# Reading a minibinder interface, swap by swap

A phenylalanine in a loop, flanked by an aspartate and a proline, marks this site on the DUF6265 domain-containing protein from Empedobacter. Beside it lie strands bearing nonpolar side chains, bordered by charged loops.

The target sequence: MKLFTFLLLFSFSLNSCQTNKTSPNKTSFDFLVGEWIRTNEKSDRKTYENWKKVDKNTFLGCGFTIKNNDTISQKHLTISKIDDKWILKVNLDKTKNETTDFKLINSDKNSFILENQENDFPKIIKYWKVGNQLKAEISNDESSKIDFVFEKIKK

The starting design, a helical minibinder of 91 residues: GETKAESLEKARQAIKASLARQHARAKVKAVELKALAGSSPLAAKNLEDVKTMLVMVDKAQKALEKDGLDDTDLSDIFNVLMFVSASLDEM

Folding the sequences together gives this model.
């Protein structure tokens, strides 16, 4: 009964020309924007993840770790809408154009889930906001999880 | 539900299996590149990169065998895994 009601709500969106702008599952990455510092990590280093919105279809991120005043790791992240699909591209080597790509499979106002089933690990990347915290999780399934907790850097 | 420790152990096992696969890929790639390095500057450069990746994978595999790994330790190792996998895919 409830499953048919949910399907009727999507079928009620059969007037999609009239309700396209009222979609209940509007994708949003705006909560990601800002400068973030990881809090669940070892005290001998600092890890940052900075996101900016370039336009309505493109967000750029940079993750980097500093130890003893040296950048010891860096990753470049792009979330962009290509052919009506949102894709995260992860580049771990600036000198090469190779990326690992994850497609959006679920989202709401304060969360999103990305997937690449062909990747060995991770296959799943989740981001969500809880109060002033940005949280991320990488996994292969519901049980093989590595957690990231970030707090926003005051501007 | 699953405890944090159980979840981390499953993540460790997934990373370990994937590192073993990438290690095997890197070893095969090194043999192929070594055969070409004398006549291809690109192959010679890629061979040096693969040799570096083999060292990185060896260190990551040893790090995975330590007791008491946390989210930080595993995220460091997963970064090595993703770097090696993407680099080999390019070759």
């Amino acid at each position: 009964m409830k499953l048919f009601t949910f399907l009727l709500l999507f079928s009620f969106s059969l007037n999609s020309c009239q309700t396209n702008k009222t979609s209940p599952n509007k994708t949003s990455f705006d909560f990601l924007v800002g400068e973030w510092i990881r809090t669940n990590e070892k005290s001998d280093r600092k890890t940052y993840e900075n996101w900016k919105k370039v336009d309505k279809n493109t967000f750029l991120g940079c993750g980097f770790t500093i130890k003893n005043n040296d950048t010891i790791s860096q990753k470049h992240l792009t979330i962009s809408k290509i052919d009506d699909k949102w894709i995260l591209k992860v580049n771990l080597d600036k000198t090469k154009n190779e990326t690992t790509d994850f497609k959006l499979i679920n989202s709401d106002k304060n969360s999103f889930i990305l997937e690449n089933q062909e990747n060995d690990f991770p296959k799943i990347i989740k981001y969500w906001k809880v109060g002033n915290q940005l949280k991320a999780e990488i996994s292969n399934d519901e049980s093989s999880k590595i957690d990231f907790v970030f707090e926003k850097i005051k501007k | 539900g699953e405890t944090k420790a159980e979840s981390l152990e499953k993540a460790r096992q997934a990373i370990k299996a994937s590192l073993a696969r990438q290690h095997a890929r890197a070893k095969v790639k090194a043999v192929e590149l070594k055969a070409l390095a004398g006549s291809s500057p690109l192959a010679a450069k890629n061979l040096e990169d693969v040799k570096t990746m083999l060292v990185m994978v060896d260190k990551a595999q040893k790090a995975l065998e330590k007791d008491g790994l946390d989210d930080t330790d595993l995220s460091d190792i997963f970064n090595v895994l993703m770097f090696v996998s993407a680099s080999l895919d390019e070759m």

All structures and binding effects here are computed, and only experiments could confirm them. Each step is compared with the template, meaning the best design so far.

## Ser18→His

How does Ser18→His rate as a change to binding? Harmful, by prediction. In helix 1, the binder's serine rests against target Asp120 and hydrogen-bonds to it. With histidine, the complex cannot be placed reliably, so crowding by the larger ring is only a guess. Serine stays.

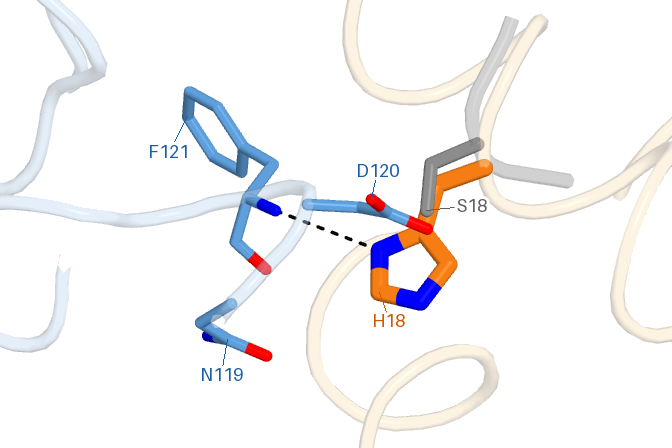
Ser18→His near target Asp120 and Phe121, with the old side chain gray, the new one orange and target residues blue. These views use one predicted model apiece and draw its polar contacts as dashes; the text follows the consensus of the predictions, so the two can differ.

## Thr72→Glu

Is complex formation favoured or disfavoured by Thr72→Glu? Disfavoured, as modelled. This helix 3 threonine hydrogen-bonds to the target's Asn40 backbone and leans on its Lys42. The variant yields no trustworthy structure, though glutamate may be too long to fit against that loop. The template keeps threonine.

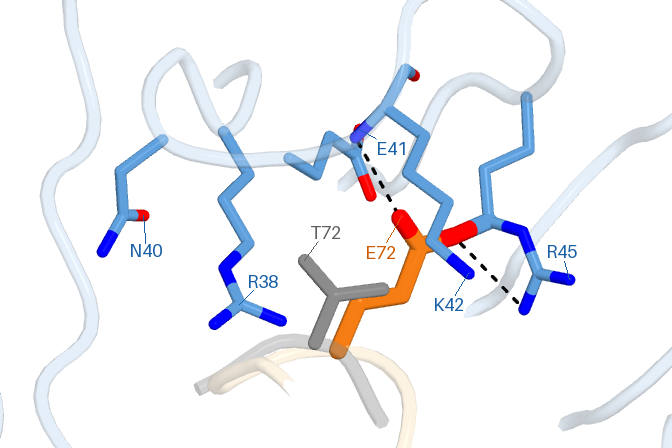
Thr72→Glu beside target Asn40, Glu41 and Lys42.

## Ser87→Gly

Before Ser87→Gly goes on an order sheet, does it hurt binding? No, it is predicted to be essentially neutral. The serine, in helix 3, has no lasting partner in this template, and glycine only grazes target Glu98. Binder Ala11 loses contact with target Phe121 at no evident cost. The swap is set aside.

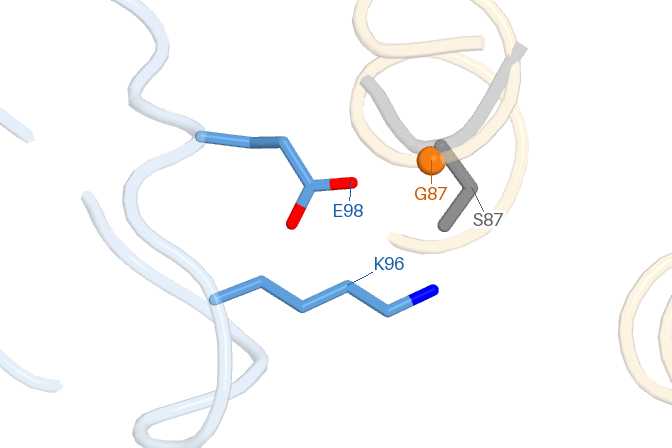
Ser87→Gly with target Lys96 and Glu98.

## Thr72→Asn and Met82→Thr

How should we rate Thr72→Asn together with Met82→Thr? Very harmful, the prediction says. In the template's helix 3, Thr72 holds the target's Asn40 loop, while Met82 lies across target Val90, Thr100, Phe102 and Pro122. No dependable arrangement emerges for the variant. A short, polar threonine plausibly leaves that largely nonpolar patch unfilled, but either swap could be responsible. Both are dropped.

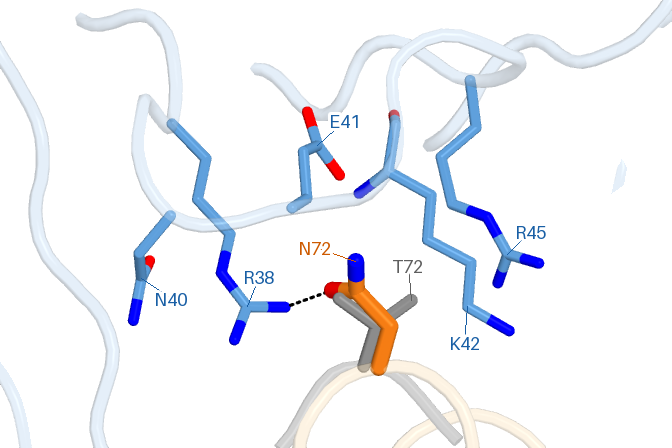
Thr72→Asn near target Asn40, Glu41 and Lys42.

## Lys10→Gly

Does Lys10→Gly favour or disfavour the complex? It is computed to favour it greatly, and this design becomes the template. The helix 1 lysine presses against target Ser143 and Ser144, which glycine hardly reaches. Binder Ser7 and Ala11 now settle against target Lys145, and Ser7 bonds to that residue's backbone through its own backbone, replacing its earlier hydrogen bond.

Glycine usually costs a helix stability, but removing bulk may let this one seat better. That apparently outweighs the contacts lost from binder Gln22 to target Asp120 and from binder Asp71 to target Ile146.

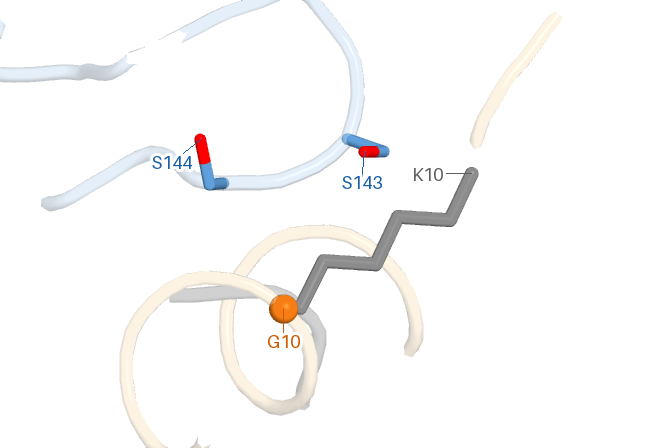
Lys10→Gly opposite target Ser143 and Ser144.

## Glu2→Leu

Would ordering Glu2→Leu cost us any binding? No, the expected effect is about nil. In the binder's opening loop, either side chain rests on target Ser143, suggesting that this contact needs no charge. Binder Thr72 loses a hydrogen bond to the target's Lys42 backbone. The template is unchanged.

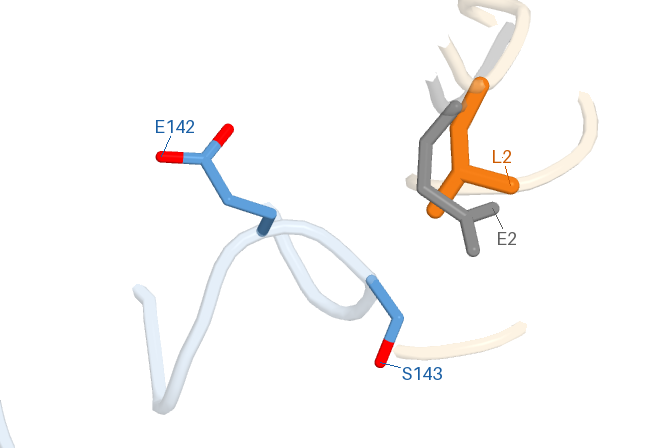
Glu2→Leu beside target Glu142 and Ser143.

## Ser7→Gln

What rating does Ser7→Gln earn? Beneficial, by prediction, and it joins the template. Glutamine preserves this helix 1 position's packing and backbone-to-backbone hydrogen bond with target Lys145, but gives up target Ser143. Binder Thr72 also sheds contacts with target Glu41 and the Lys42 backbone. The contacts do not explain the gain, although glutamine's greater preference for helices might.

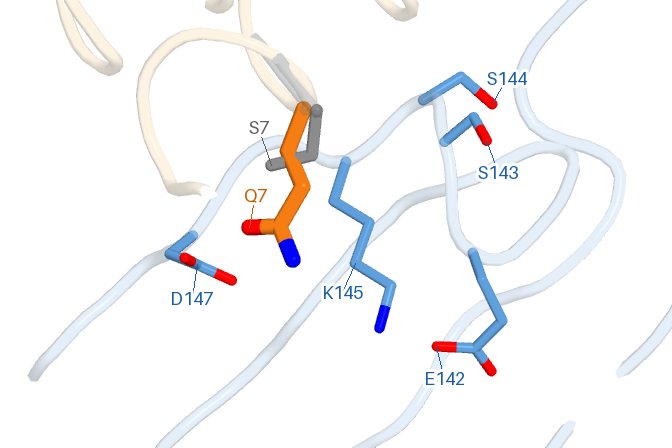
Ser7→Gln with target Ser143, Ser144 and Lys145.

## Ser75→Asp and Met82→Ser

Is association favoured or disfavoured by Ser75→Asp with Met82→Ser? Disfavoured, as computed, so neither helix 3 swap is kept. Aspartate turns a hydrogen bond with target Arg38 into a salt bridge and still meets target Phe148. However, where methionine covers target Val90, Leu92 and Thr100, serine merely brushes Leu92. Lost nonpolar packing probably outweighs the new charge pair, though the swaps are not tested separately.

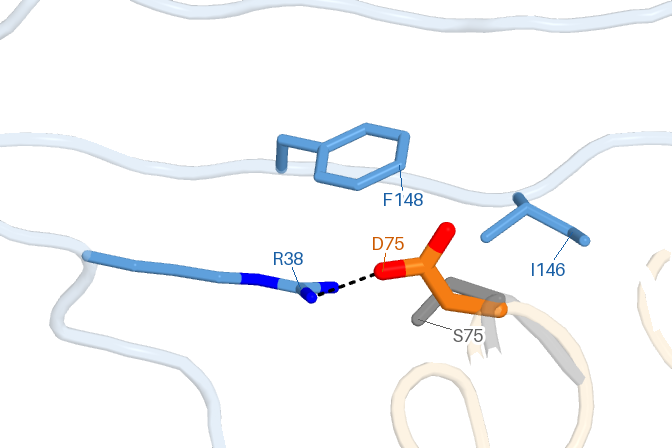
Ser75→Asp among target Arg38, Ile146 and Phe148.

## Ala11→Ser and Glu90→Leu

If we order Ala11→Ser with Glu90→Leu, does binding suffer? Yes, predicted binding falls sharply, and the template stands. Binder Ala11 nestles among target Phe121, Ser144, Lys145 and Ile146. Serine keeps Ser144 and hydrogen-bonds to the Lys145 backbone, but loses both nonpolar partners, while binder Gln7 loses its own bond to that backbone.

At the end of helix 3, leucine still touches target Glu98 but lacks glutamate's bond to its backbone and contact with target Lys96. A hydroxyl in a snug, greasy spot is a plausible cause, though both swaps may contribute.

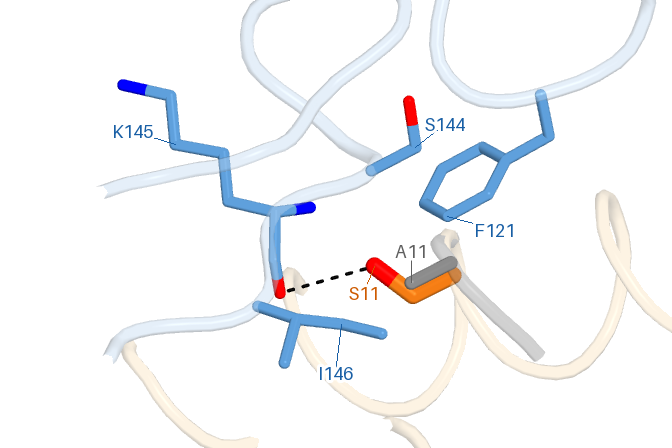
Ala11→Ser among target Phe121, Ser144, Lys145 and Ile146.

## Glu2→Pro and Phe78→Val

How do Glu2→Pro and Phe78→Val rate as a pair? Highly beneficial, as modelled, and both enter the template. Proline retains the loop's contact with target Ser143. In helix 3, valine keeps phenylalanine's packing against target Phe121 and Ile138 but lets go of Pro122. Binder Ser87 gains a hydrogen bond to target Glu98, while binder Lys45 nears the like-charged target Lys96 and binder Ala11 leaves target Lys145.

A smaller hydrophobic group may seat the helix better, and proline may steady the loop, but neither can claim the credit alone.

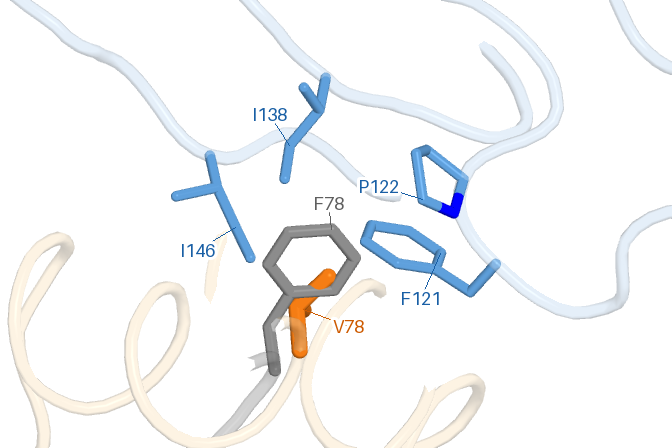
Phe78→Val facing target Phe121, Pro122 and Ile138.

## Asn79→Trp and Glu90→Asn

Do Asn79→Trp and Glu90→Asn favour or disfavour the complex? Neither, by prediction, and they are not retained. In helix 3, tryptophan turns glancing contacts into packing against target Ser73 and Leu92, adding a hydrogen bond to the target's Gln74 backbone. Binder Asn90 still meets target Glu98, but binder Ser87 loses its bond there. Gains and losses may cancel.

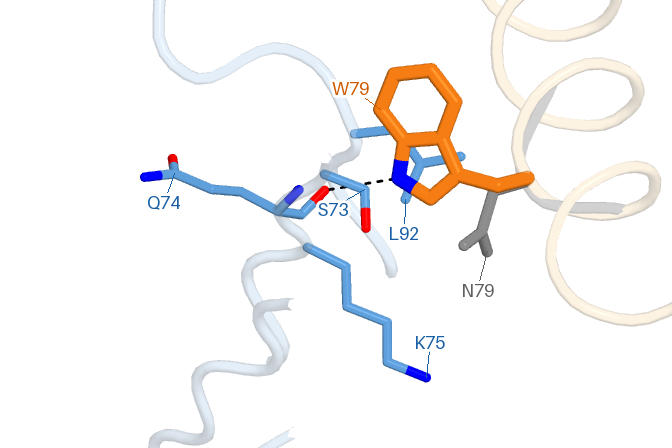
Asn79→Trp near target Ser73, Gln74 and Leu92.

## Asp71→Trp

Before we order Asp71→Trp, does it hurt binding? Yes, severely, in the prediction. Early in helix 3, aspartate fits against target Ile146 and Asp147 and hydrogen-bonds to the latter's backbone despite their like charges. Tryptophan finds no stable contact. Binder Thr72 loses its bonds to target Asn40 and Glu41, and a new bond from binder Gln7 to the target's Glu142 backbone does not compensate. The bulky ring probably dislodges this end of the helix. Aspartate stays.

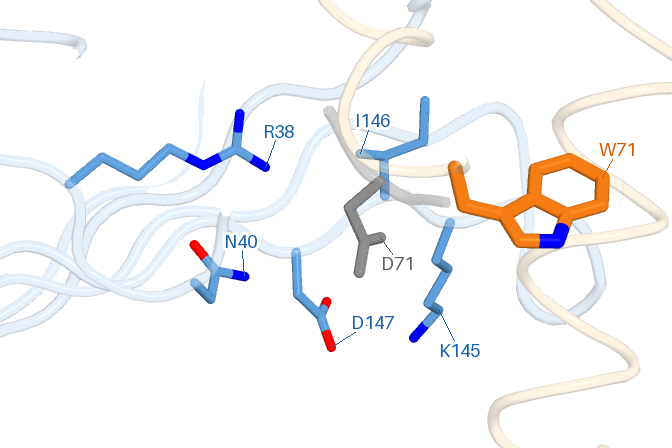
Asp71→Trp with target Asn40, Ile146 and Asp147.

## Thr72→Ser

How would you rate Thr72→Ser? Neutral, as computed, so threonine remains. Serine simply rests on target Glu41, giving up threonine's hydrogen bonds to target Asn40 and Glu41 and its packing on Lys42. Those contacts seem dispensable when the replacement is small.

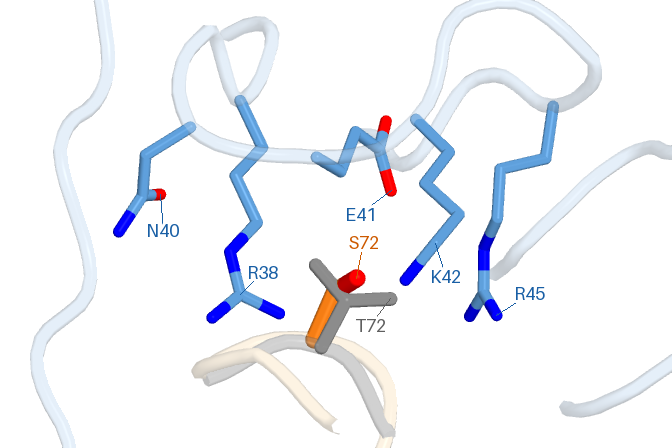
Thr72→Ser beside target Asn40, Glu41 and Lys42.

## Glu90→Gly

Is complex formation helped or hindered by Glu90→Gly? Neither, as modelled. Glutamate's packing against target Glu98 dwindles to a faint touch, binder Ser87 loses its bond there, and binder Met82 leaves target Pro122. This tip of helix 3 appears to contribute little. The template stays as it is.

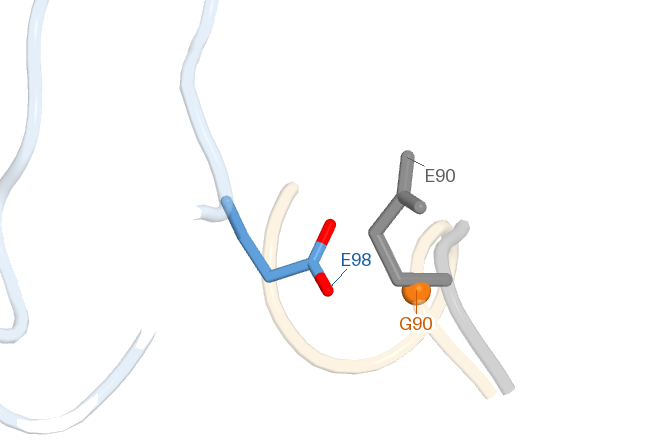
Glu90→Gly next to target Glu98.

## Asp70→Asn and Thr72→Asp

Would an order with Asp70→Asn and Thr72→Asp sacrifice binding? No, predicted binding is much the same. The binder's loop residue 70 loses its salt bridge to target Lys42. The new Asp72 forms one instead and bonds to that lysine's backbone, replacing threonine's hydrogen bonds. The charge seems simply to change address. Neither swap is adopted.

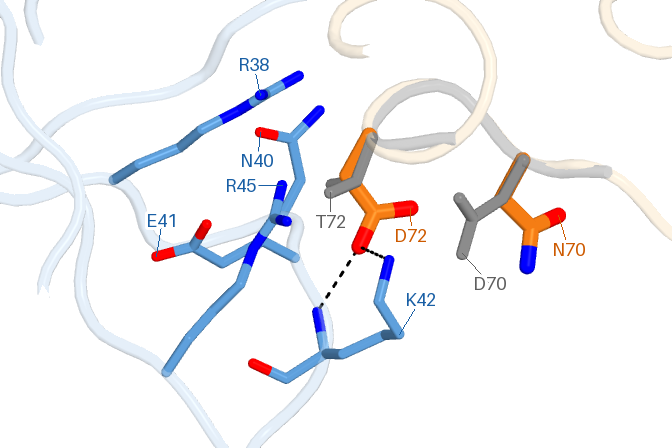
Asp70→Asn and Thr72→Asp near target Glu41 and Lys42.

## Ala86→Val

Where does Ala86→Val rate as a modification? Neutral, by prediction. This helix 3 alanine skims target Glu98, Thr99 and Thr100. Valine packs against the first two, but binder Ser87 loses its bond to target Glu98, perhaps offsetting the added contact. Alanine stays.

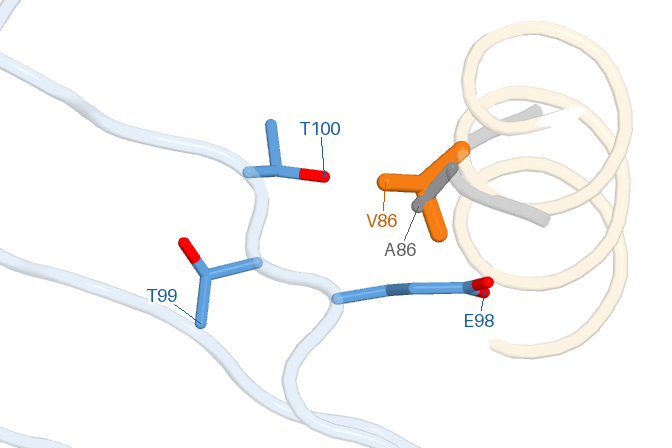
Ala86→Val opposite target Glu98, Thr99 and Thr100.

## Leu74→Met

Does Leu74→Met tip things toward the complex or away from it? Neither way, as computed. Both side chains reach from helix 3 to target Ile146, which seems content with either similarly sized nonpolar partner. The template keeps leucine.

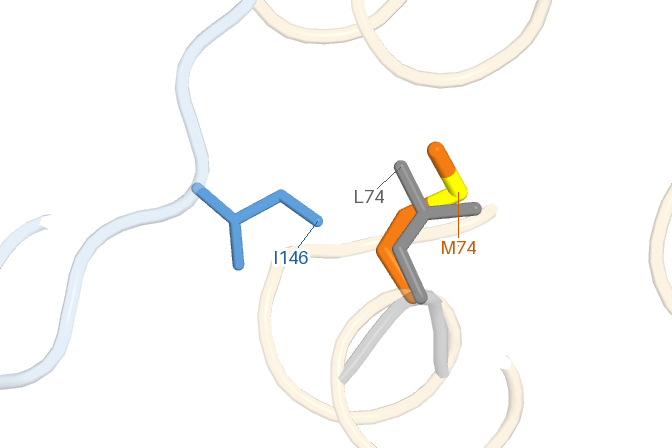
Leu74→Met beside target Ile146.

## Asp76→Tyr

Before Asp76→Tyr is ordered, does it weaken binding? No, it is expected to be essentially neutral. Helix 3 trades a salt bridge with target Arg45 for packing against target Lys42 and Arg45 and a hydrogen bond to Glu41. Binder Ser18 also loses its bond to target Asp120. The exchange appears even, and aspartate remains.

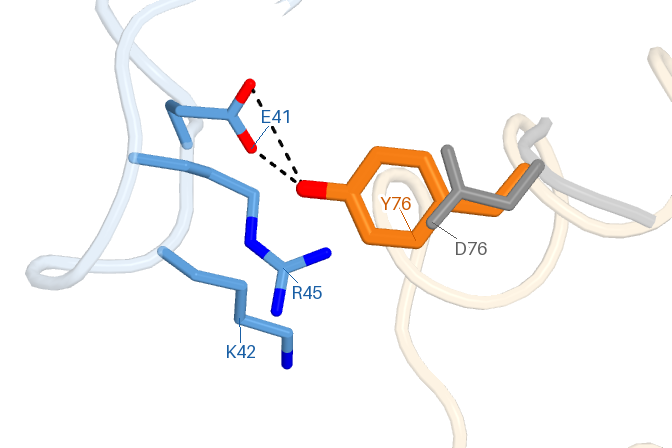
Asp76→Tyr among target Glu41, Lys42 and Arg45.

## What this target wants

The best design carries Glu2→Pro, Ser7→Gln, Lys10→Gly and Phe78→Val, and is predicted to bind far better than the start.

Its sequence: GPTKAEQLEGARQAIKASLARQHARAKVKAVELKALAGSSPLAAKNLEDVKTMLVMVDKAQKALEKDGLDDTDLSDIVNVLMFVSASLDEM

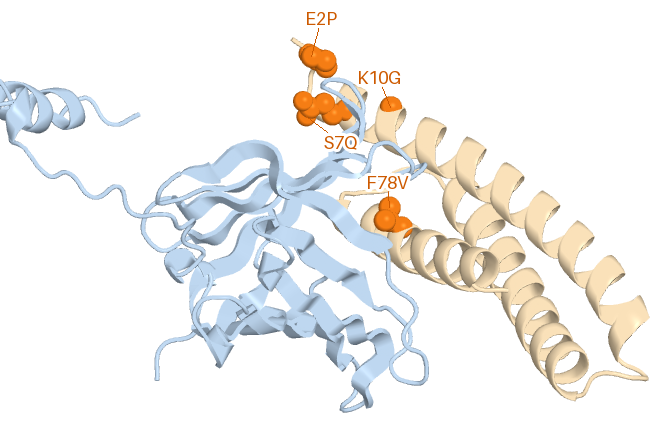
The whole final complex, with the target pale blue, the binder pale orange and side chains that differ from the start as orange spheres.

The predictions favour a compact nonpolar centre. Binder Ala11, Ala14, Ile15 and Val78 gather around target Phe121, leucine or methionine at binder position 74 covers target Ile146, and the binder's long Met82 spans the patch around target Val90. Toward the target's Ser143 to Lys145 stretch, they favour binder Gly10 and Gln7, with Pro2 supported only alongside Val78.

Around that centre, they favour short polar groups: binder Ser18 at target Asp120, binder Asp71 at the target's Asp147 backbone, and a small residue at binder position 72. Modelled salt bridges line the rim, with binder acids facing target Lys42, Arg45 and Lys96, and binder bases facing target Asp120 and Asp147.

The predictions discourage rings at binder positions 18 and 71 and glutamate at 72. On the evidence of paired swaps, they also discourage small polar replacements for Ala11 and Met82. Extra bulk at binder positions 76, 79 or 86 brings no computed gain, so fit appears to matter more here than added contact.